# Shaping a minibinder against a Paraburkholderia response regulator

The target is a response regulator from Paraburkholderia, or possibly one domain of it: MREKSVRTKTVCVIDDELAIRQSTMAMARSLGYHAYAFACAEDFLTSGVPERIDCLVCDIQMSGMSGTALLSHMRTLGEVVPFIFVSGHVTAHDHLVISRYDAPLLEKPIEPDELAALLVTILGTP

The starting design is a 91-residue minibinder: PNYGESPITPRDFRKSLRTLLALIERLEELEREGKSADDPEVEKLFRQISFYDKGLIDIREETGIADEELSRRLDELTRRYEELQRRYGRQ

Computed backbone of the complex, before any changes:
Amino acid sequence: MREKSVRTKTVCVIDDELAIRQSTMAMARSLGYHAYAFACAEDFLTSGVPERIDCLVCDIQMSGMSGTALLSHMRTLGEVVPFIFVSGHVTAHDHLVISRYDAPLLEKPIEPDELAALLVTILGTP
Amino acid sequence: PNYGESPITPRDFRKSLRTLLALIERLEELEREGKSADDPEVEKLFRQISFYDKGLIDIREETGIADEELSRRLDELTRRYEELQRRYGRQ
């Protein structure tokens, strides 16, 4: 029997940069996950995605709600979904915030092998 | 698409072209500095460029949002990337 018993995991990507949204979504799907992409935190929060969300790949520096503000908001709602943060410029403040939440951080421009490795570590292979 | 996913605009495409340009220019700079194909930064840049280039090509093919100007700019950047691949002995 070659059937897997594991539920297909779902990744949401939140980044205002189009190439990152498209390429990250395509990569997640090629790894065997469901994937959705949003340009900002507000679009994600209002999206009504029907699947359980198993990982968020999220830009820190966004207009409107920042990635770290989104994480804090979700934690106050009791959501414990893992975040992978992405940042164009990693500051000392960014490191402090990420350490507080135990979230991995990738610098932009994204190195795809690093992102894929983090996704597999968090979600497992399908 | 379905659950409130964000629309794609030509402005968004242009922003991503600028990112791809910056990566290609950085790799061209490393080449001028004499960095070899085995240099970790060169290898990293090739992977980053491939990631962004493929993303933009896919969007152009699937959506049609890139007008003639944006499509020419992507073609130019892709061509520059392919030339770098040849000079570095990559595929």

The site centres on the target helix carrying Leu18, Ala19, Gln22 and Ser23, preceded by acidic Asp16 and Glu17. It also takes in the target's strand around Ala37 and its stretch from Pro109 to Asp113. The binder meets this surface with an N-terminal loop and its first two helices. All structures and outcomes here come from computed models of the interface, with nothing measured.

Every change is in the binder, and residues are the binder's unless identified as the target's.

## The N-terminal loop and the two contact helices

What do p.Ser6Ile and p.Gln48Ile do to binding? They reduce predicted binding relative to the starting design. Ser6 hydrogen-bonds to target Asp43 and the backbone of target Ala39, and Gln48 to the backbone of target Pro109. Isoleucine side chains cannot make such bonds, which may be why the mutant cannot be placed reliably.

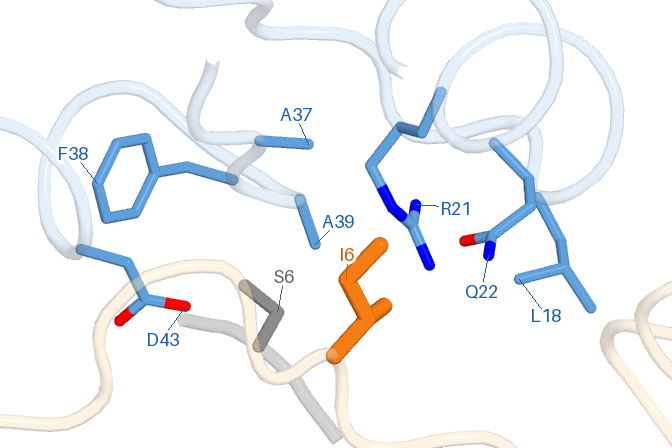
The p.Ser6Ile change near target Phe38, Ala39 and Asp43, with the old side chain gray, the new one orange and target residues blue. Each close-up shows one of several predicted models, with close polar atoms joined by dashes; the discussion ignores those that don't recur across predictions.

Would p.Pro1Ser, p.Lys54Ser and p.Ile65Val be worth keeping? Yes, predicted binding improves greatly, making this the best design so far. Ser54 grazes target Ser23, while Ser1 and Val65 make no lasting contact. Elsewhere, Leu56 gains target Ala19 and Glu5 loses target Phe38. These small shifts do not explain so large a gain.

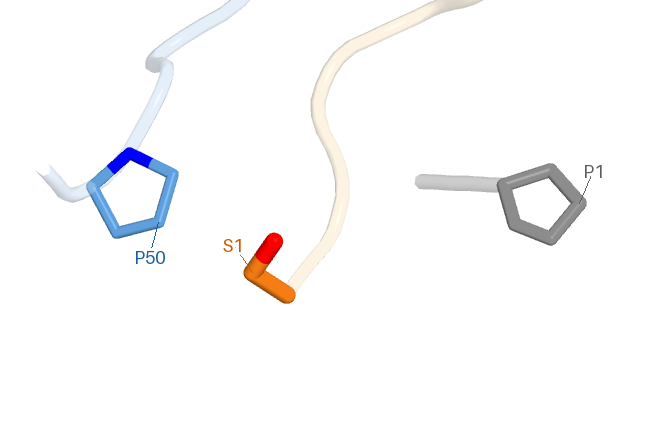
The p.Pro1Ser change and target Pro50, with the old binder laid onto the new pose.

Are p.Asp12Leu, p.Gln48Leu and p.Asp58Tyr likely to reinforce the interaction? No, they are predicted to undermine it badly. In the best design so far, Asp12 rests against target Leu18, Asp58 meets target Gln22, and Gln48 bonds to the target backbone. Losing that bond is again a suspect, but the mutant's placement is too uncertain to tell.

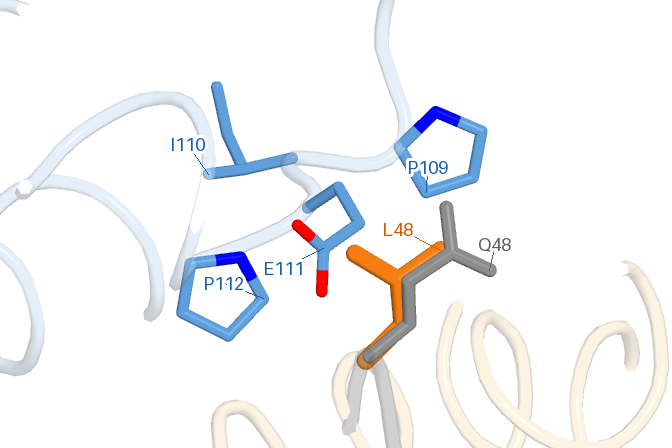
The p.Gln48Leu change near target Pro109 and Glu111, with the mutant laid onto the earlier pose.

True or false: p.Ser16Ala and p.Ile59Val strengthen binding? False; modelled binding gets much weaker. Ala16 lacks the hydroxyl that bonds to the backbone of target Ala19. Val59 still reaches target Leu18 and Gln22, though Asp58 loses the latter. The missing bond and a shorter hydrophobic side chain could both contribute.

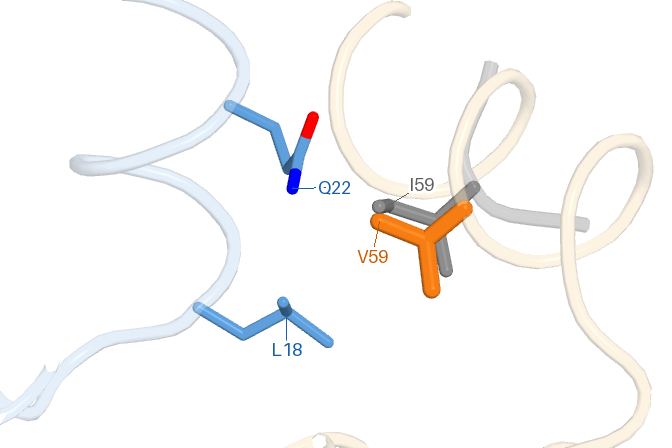
The p.Ile59Val change beside target Leu18 and Gln22.

How does binding respond to p.Tyr3Ile, p.Ser6Val and p.Glu62Ser? It is predicted to fall. Ile3 gives up tyrosine's contacts with target Tyr36 and Val49, and Ser62 loses a faint touch on target Gln22. Val6 lies against target Arg21, Phe38 and Ala39 without serine's hydrogen bonds, and that packing apparently fails to cover the losses.

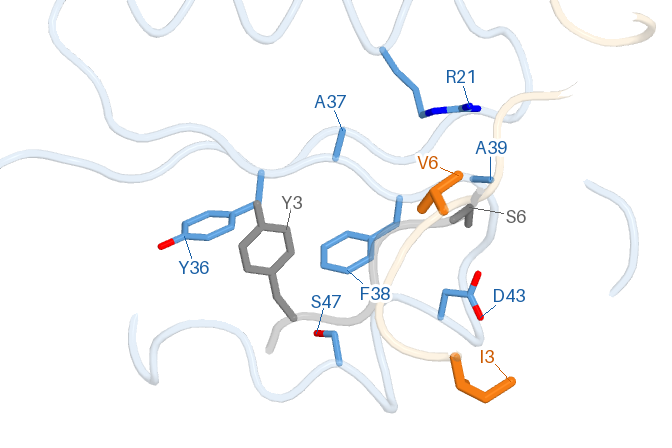
The p.Ser6Val and p.Tyr3Ile changes near target Arg21, Tyr36, Phe38 and Ala39.

Is there a case for adopting p.Asp38Ser, p.Asp58Glu and p.Ala66Pro? Yes, computed binding improves, and all three carry forward. Only Glu58 touches the target, at Gln22, as aspartate does. Arg47 adds packing against target Asp113, and Tyr52 against target Ile110. The two loop changes might act indirectly, so the credit cannot be assigned.

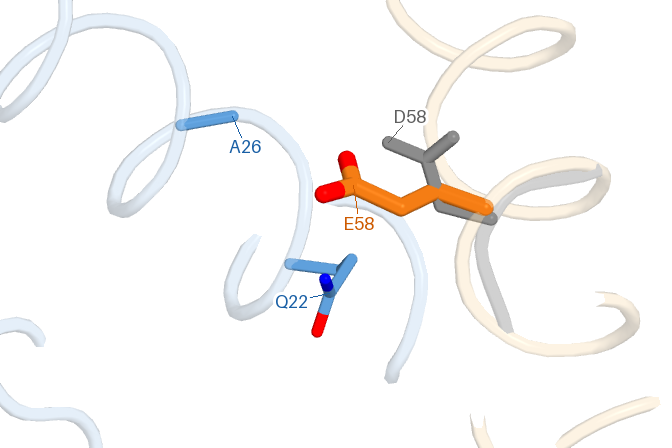
The p.Asp58Glu change beside target Gln22 and Ala26.

## The centre of the helical face

Should p.Ser16His, p.Lys44Asn and p.Ile59Gln tighten the interaction? No, it is expected to be far weaker, and no dependable bound arrangement emerges. Histidine may be too bulky where Ser16 meets the backbone of target Ala19. The other changes shorten the side chain touching target Glu111 and put a polar amide by target Leu18.

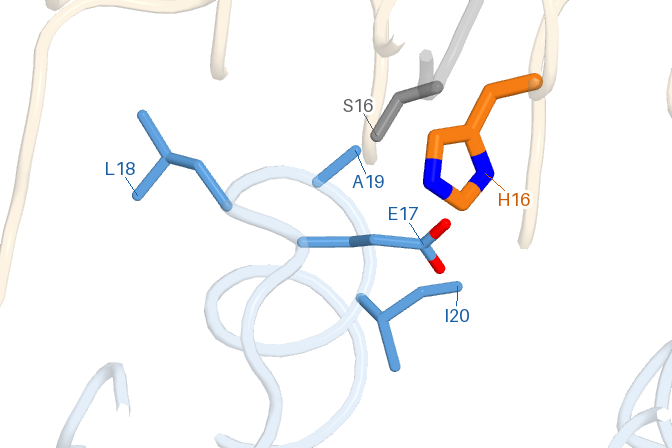
The p.Ser16His change near target Glu17, Leu18 and Ala19.

Is it true that p.Leu23Thr, p.Phe51Arg and p.Ser54Gln strengthen binding? No, predicted binding drops sharply. Phe51 nestles among target Ser23, Thr24, Met27, Ile110 and Pro112, of which arginine keeps only Met27. A charge probably suits this largely hydrophobic patch poorly. Thr23 and Gln54 also lose touch with the target, and Lys15 loses its salt bridge to target Asp16.

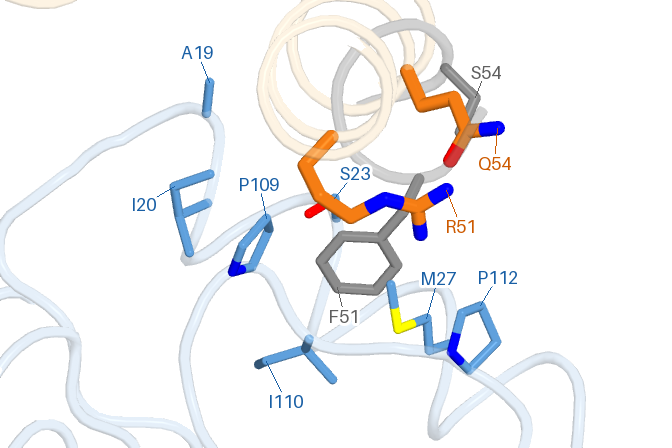
The p.Phe51Arg and p.Ser54Gln changes near target Ser23, Met27, Ile110 and Pro112.

What follows from p.Thr19Ile and p.Leu56Ile? Modelled binding is reduced. Thr19 hydrogen-bonds to target Glu17 and touches target Pro109, whereas Ile19 merely leans on the glutamate, probably a poor trade beside a carboxylate. Ile56 also makes weaker contact with target Ala19 than leucine does, and Glu58 leaves target Gln22.

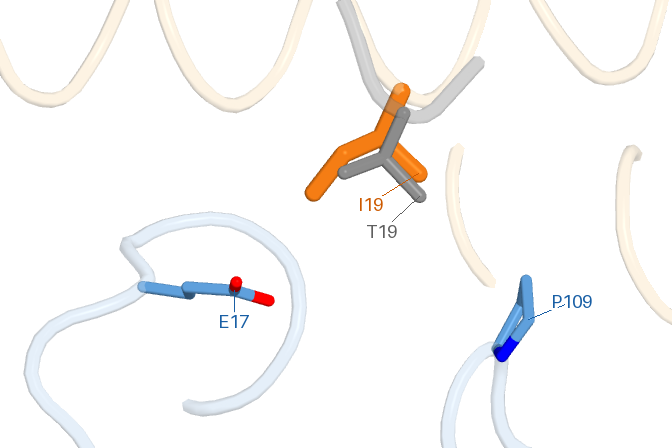
The p.Thr19Ile change with target Glu17 and Pro109.

Would p.Phe51Asp and p.Glu58Asp earn a place? No, predicted binding declines steeply, and the mutant has no trustworthy position on the target. Asp58 simply restores the earlier residue beside target Gln22. The likelier cause is Asp51, which replaces the ring against target Met27, Ile110 and Pro112 with a small charged group that is costly to bury.

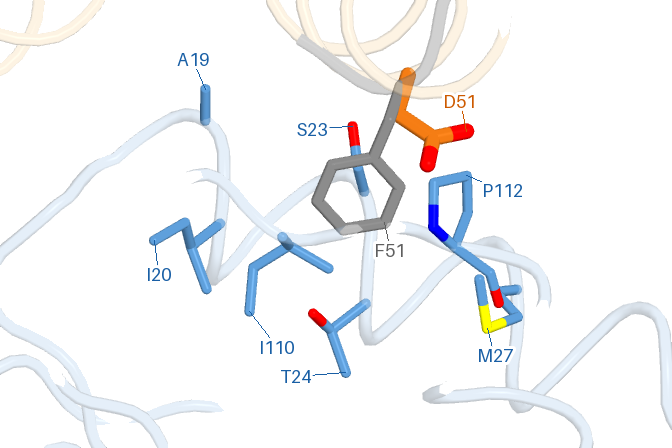
The p.Phe51Asp change near target Met27, Ile110 and Pro112, with the mutant laid onto the earlier pose.

Are p.Arg47Tyr and p.Gln48Trp likely to firm up the interaction? No, they weaken it greatly in the prediction. Tyr47 hydrogen-bonds to target Glu111 but forfeits arginine's salt bridges to target Glu111 and Asp113. Trp48 touches target Ile20, Lys108 and Pro109 without glutamine's bond to the backbone, and Phe51 loses its bond to target Ser23. Aromatic bulk seems a poor substitute for matched polar contacts.

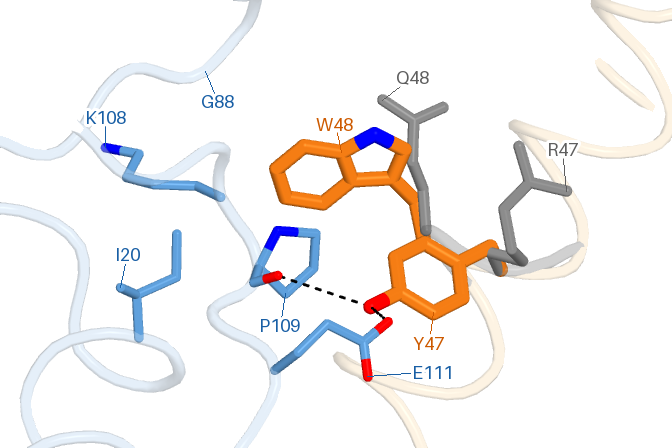
The p.Gln48Trp and p.Arg47Tyr changes near target Lys108, Pro109 and Glu111, with the old binder laid onto the new pose.

## Around target Leu18 and the neighbouring strand

True or false: p.Glu5Pro, p.Asp12Ala and p.Glu33Gln strengthen binding? True, predicted binding improves, and this becomes the best design so far. Ala12 settles against target Leu18, whereas aspartate only brushes it and target Asp16. Removing a negative charge beside a leucine and another acid plausibly helps. Pro5 skims target Ala37 and may stiffen the loop, while Gln33 makes no lasting contact.

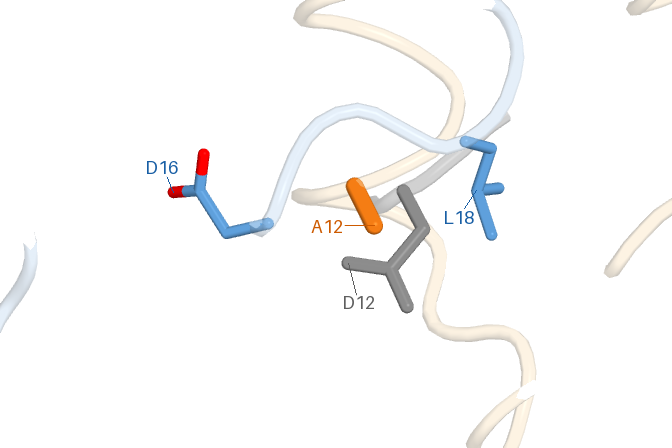
The p.Asp12Ala change beside target Asp16 and Leu18.

What is the effect of p.Gly4Asp and p.Glu83Ala? Computed binding is enhanced, and both are kept. Gly4 hardly reaches target Ala37, but Asp4 fits against target Arg21, Met25 and Ala37 and forms a salt bridge with the arginine. Tyr3 trades target Gly48 and Val49 for a backbone-to-backbone bond with target Ala37, and Pro5 gains target Phe38. The loop offers a plausible explanation, though an indirect effect of Ala83 cannot be excluded.

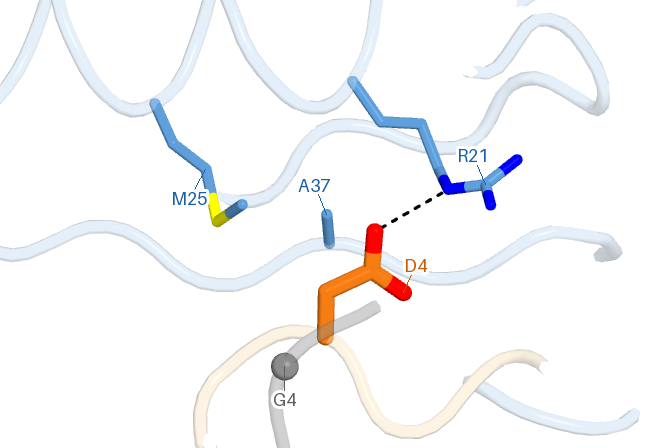
The p.Gly4Asp change with target Arg21, Met25 and Ala37.

## Between target Ala19 and Pro109

Would p.Leu23Phe and p.Tyr52Arg be worth adopting? No, modelled binding declines heavily. Tyr52 spans target Ala19, Ile20, Pro109 and Ile110, bonding to the last one's backbone. Arg52 gains a salt bridge to target Glu17 but releases target Pro109 and Ile110, suggesting that spanning both segments matters more. Phe23 also loses target Pro109, and Asp4 its salt bridge.

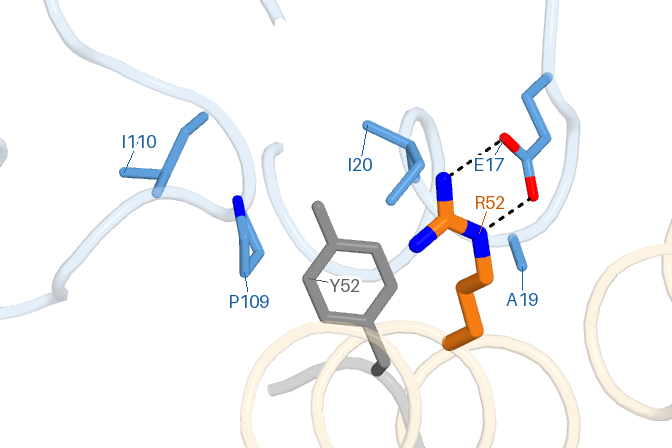
The p.Tyr52Arg change among target Glu17, Ile20, Pro109 and Ile110.

Might p.Ser6Pro, p.Leu23Ala and p.Tyr52His reinforce the interaction? No, it is predicted to suffer severely, with no reliable bound structure. Proline lacks the hydroxyl that bonds to target Ala39, alanine may fall short of target Pro109, and histidine may not reach the backbone of target Ile110. Any of these could contribute.

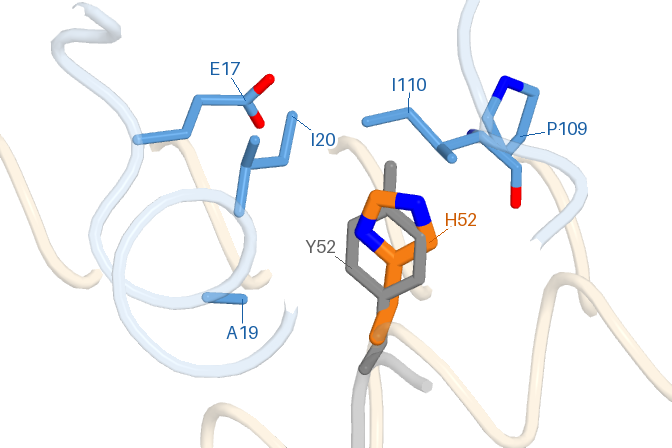
The p.Tyr52His change near target Ala19, Pro109 and Ile110.

## Along target Arg21, Gln22 and Ser23

Is it true that p.Asp4Trp, p.Ala12Pro and p.Ile59Met improve binding? No, predicted binding gets weaker. Trp4 has no lasting contact, so the salt bridge to target Arg21 disappears, and Ser6 loses its bond to target Ala39. Pro12 still touches target Leu18, but Met59 leaves it and keeps only target Gln22.

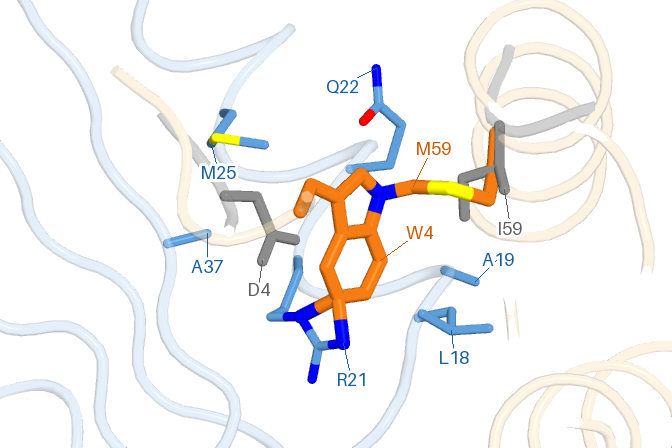
The p.Asp4Trp and p.Ile59Met changes near target Leu18, Arg21 and Gln22.

Where do p.Gly55Asn and p.Ile59Trp leave binding? Greatly reduced, in the prediction. Gly55 sits close enough to bond to target Ser23 through its own backbone. Asn55 also bonds to that serine and adds contact with target Gln22, but Trp59 and Glu58 both lose the glutamine. The larger side chains may crowd a close approach between helices.

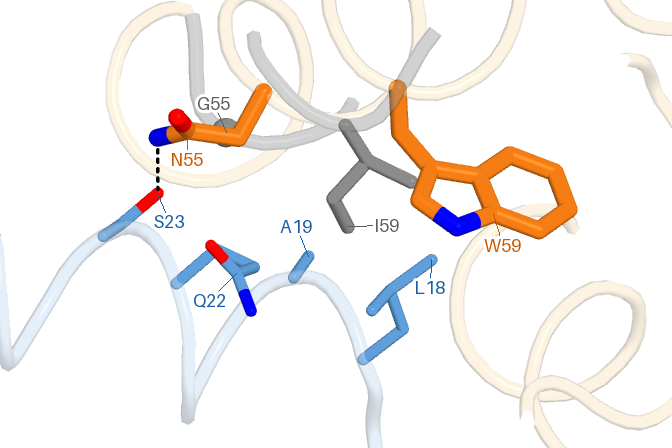
The p.Gly55Asn and p.Ile59Trp changes beside target Leu18, Gln22 and Ser23.

Do p.Ile8Met and p.Gly55Glu deserve keeping? No, computed binding falls a long way, and the mutant's placement becomes uncertain. Methionine alters a hydrophobic contact with target Leu18, while glutamate brings bulk and charge to the tight spot by target Ser23. Crowding would fit both substitutions of Gly55, although neither is tested alone.

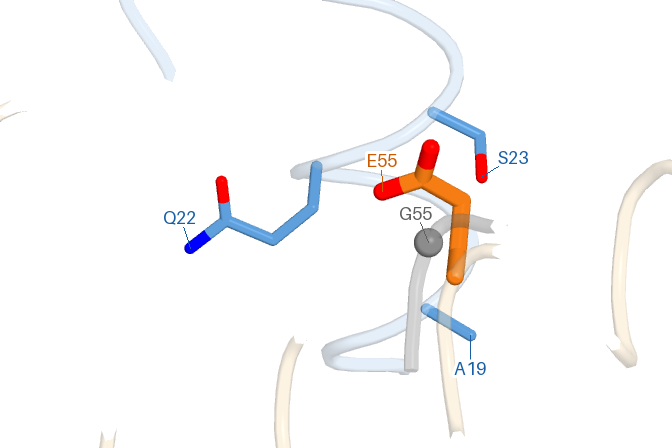
The p.Gly55Glu change near target Ala19, Gln22 and Ser23.

Is the interaction likely to be reinforced by p.Leu23Ile and p.Glu58Asp? No, it is predicted to stay about the same, so neither is kept. Ile23 preserves the contact with target Pro109, and Asp58 still touches target Gln22 without glutamate's hydrogen bond. This tolerance supports Asp51 as the main problem in the earlier mutant that also carries p.Glu58Asp.

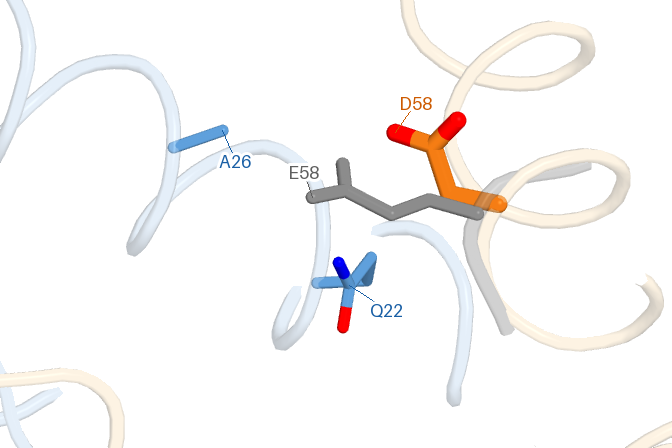
The p.Glu58Asp change beside target Gln22 and Ala26.

## The whole interface

The best design overall is the mutant that adds p.Gly4Asp and p.Glu83Ala. It inherits p.Pro1Ser, p.Glu5Pro, p.Asp12Ala, p.Glu33Gln, p.Asp38Ser, p.Lys54Ser, p.Asp58Glu, p.Ile65Val and p.Ala66Pro. Its interface is modelled with confidence, and its predicted binding is far better than the starting design's.

Its sequence is: SNYDPSPITPRAFRKSLRTLLALIERLEELERQGKSASDPEVEKLFRQISFYDSGLIEIREETGVPDEELSRRLDELTRRYEALQRRYGRQ

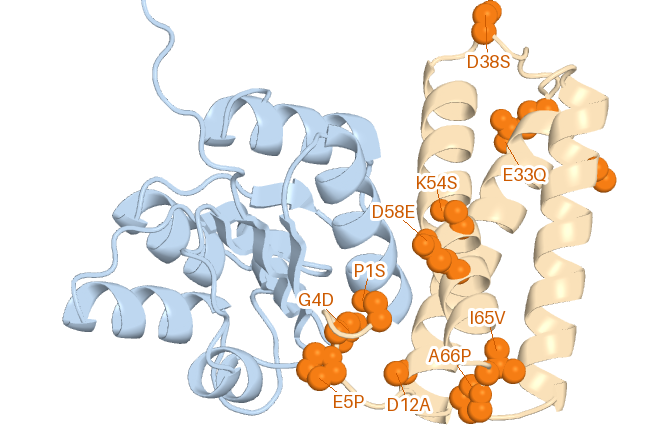
The final complex, with the target pale blue, the binder pale orange and side chains that differ from the start as orange spheres.

Since every mutant combines changes, preferences at single positions remain inferences. The predictions favor an aromatic centre, with Phe51 against target Met27, Ile110 and Pro112, and Tyr52 linking the target's helix to its Pro109 loop. Around it, they favor hydrophobic cover for target Leu18 from Ile8, Ala12, Phe13 and Ile59, leucine or isoleucine at position 23, and small residues at 54 and 55 beside target Ser23.

They also favor matched polar partners. Asp4 pairs with target Arg21, Lys15 with target Asp16, and Arg47 with target Glu111 and Asp113. Ser6, Ser16 and Gln48 hydrogen-bond to the target's backbone, and Thr19 to target Glu17. For predicted binding, the things to avoid are replacing these polar side chains with hydrophobic ones, putting a charge at position 51 or 52, and adding bulk at Gly55.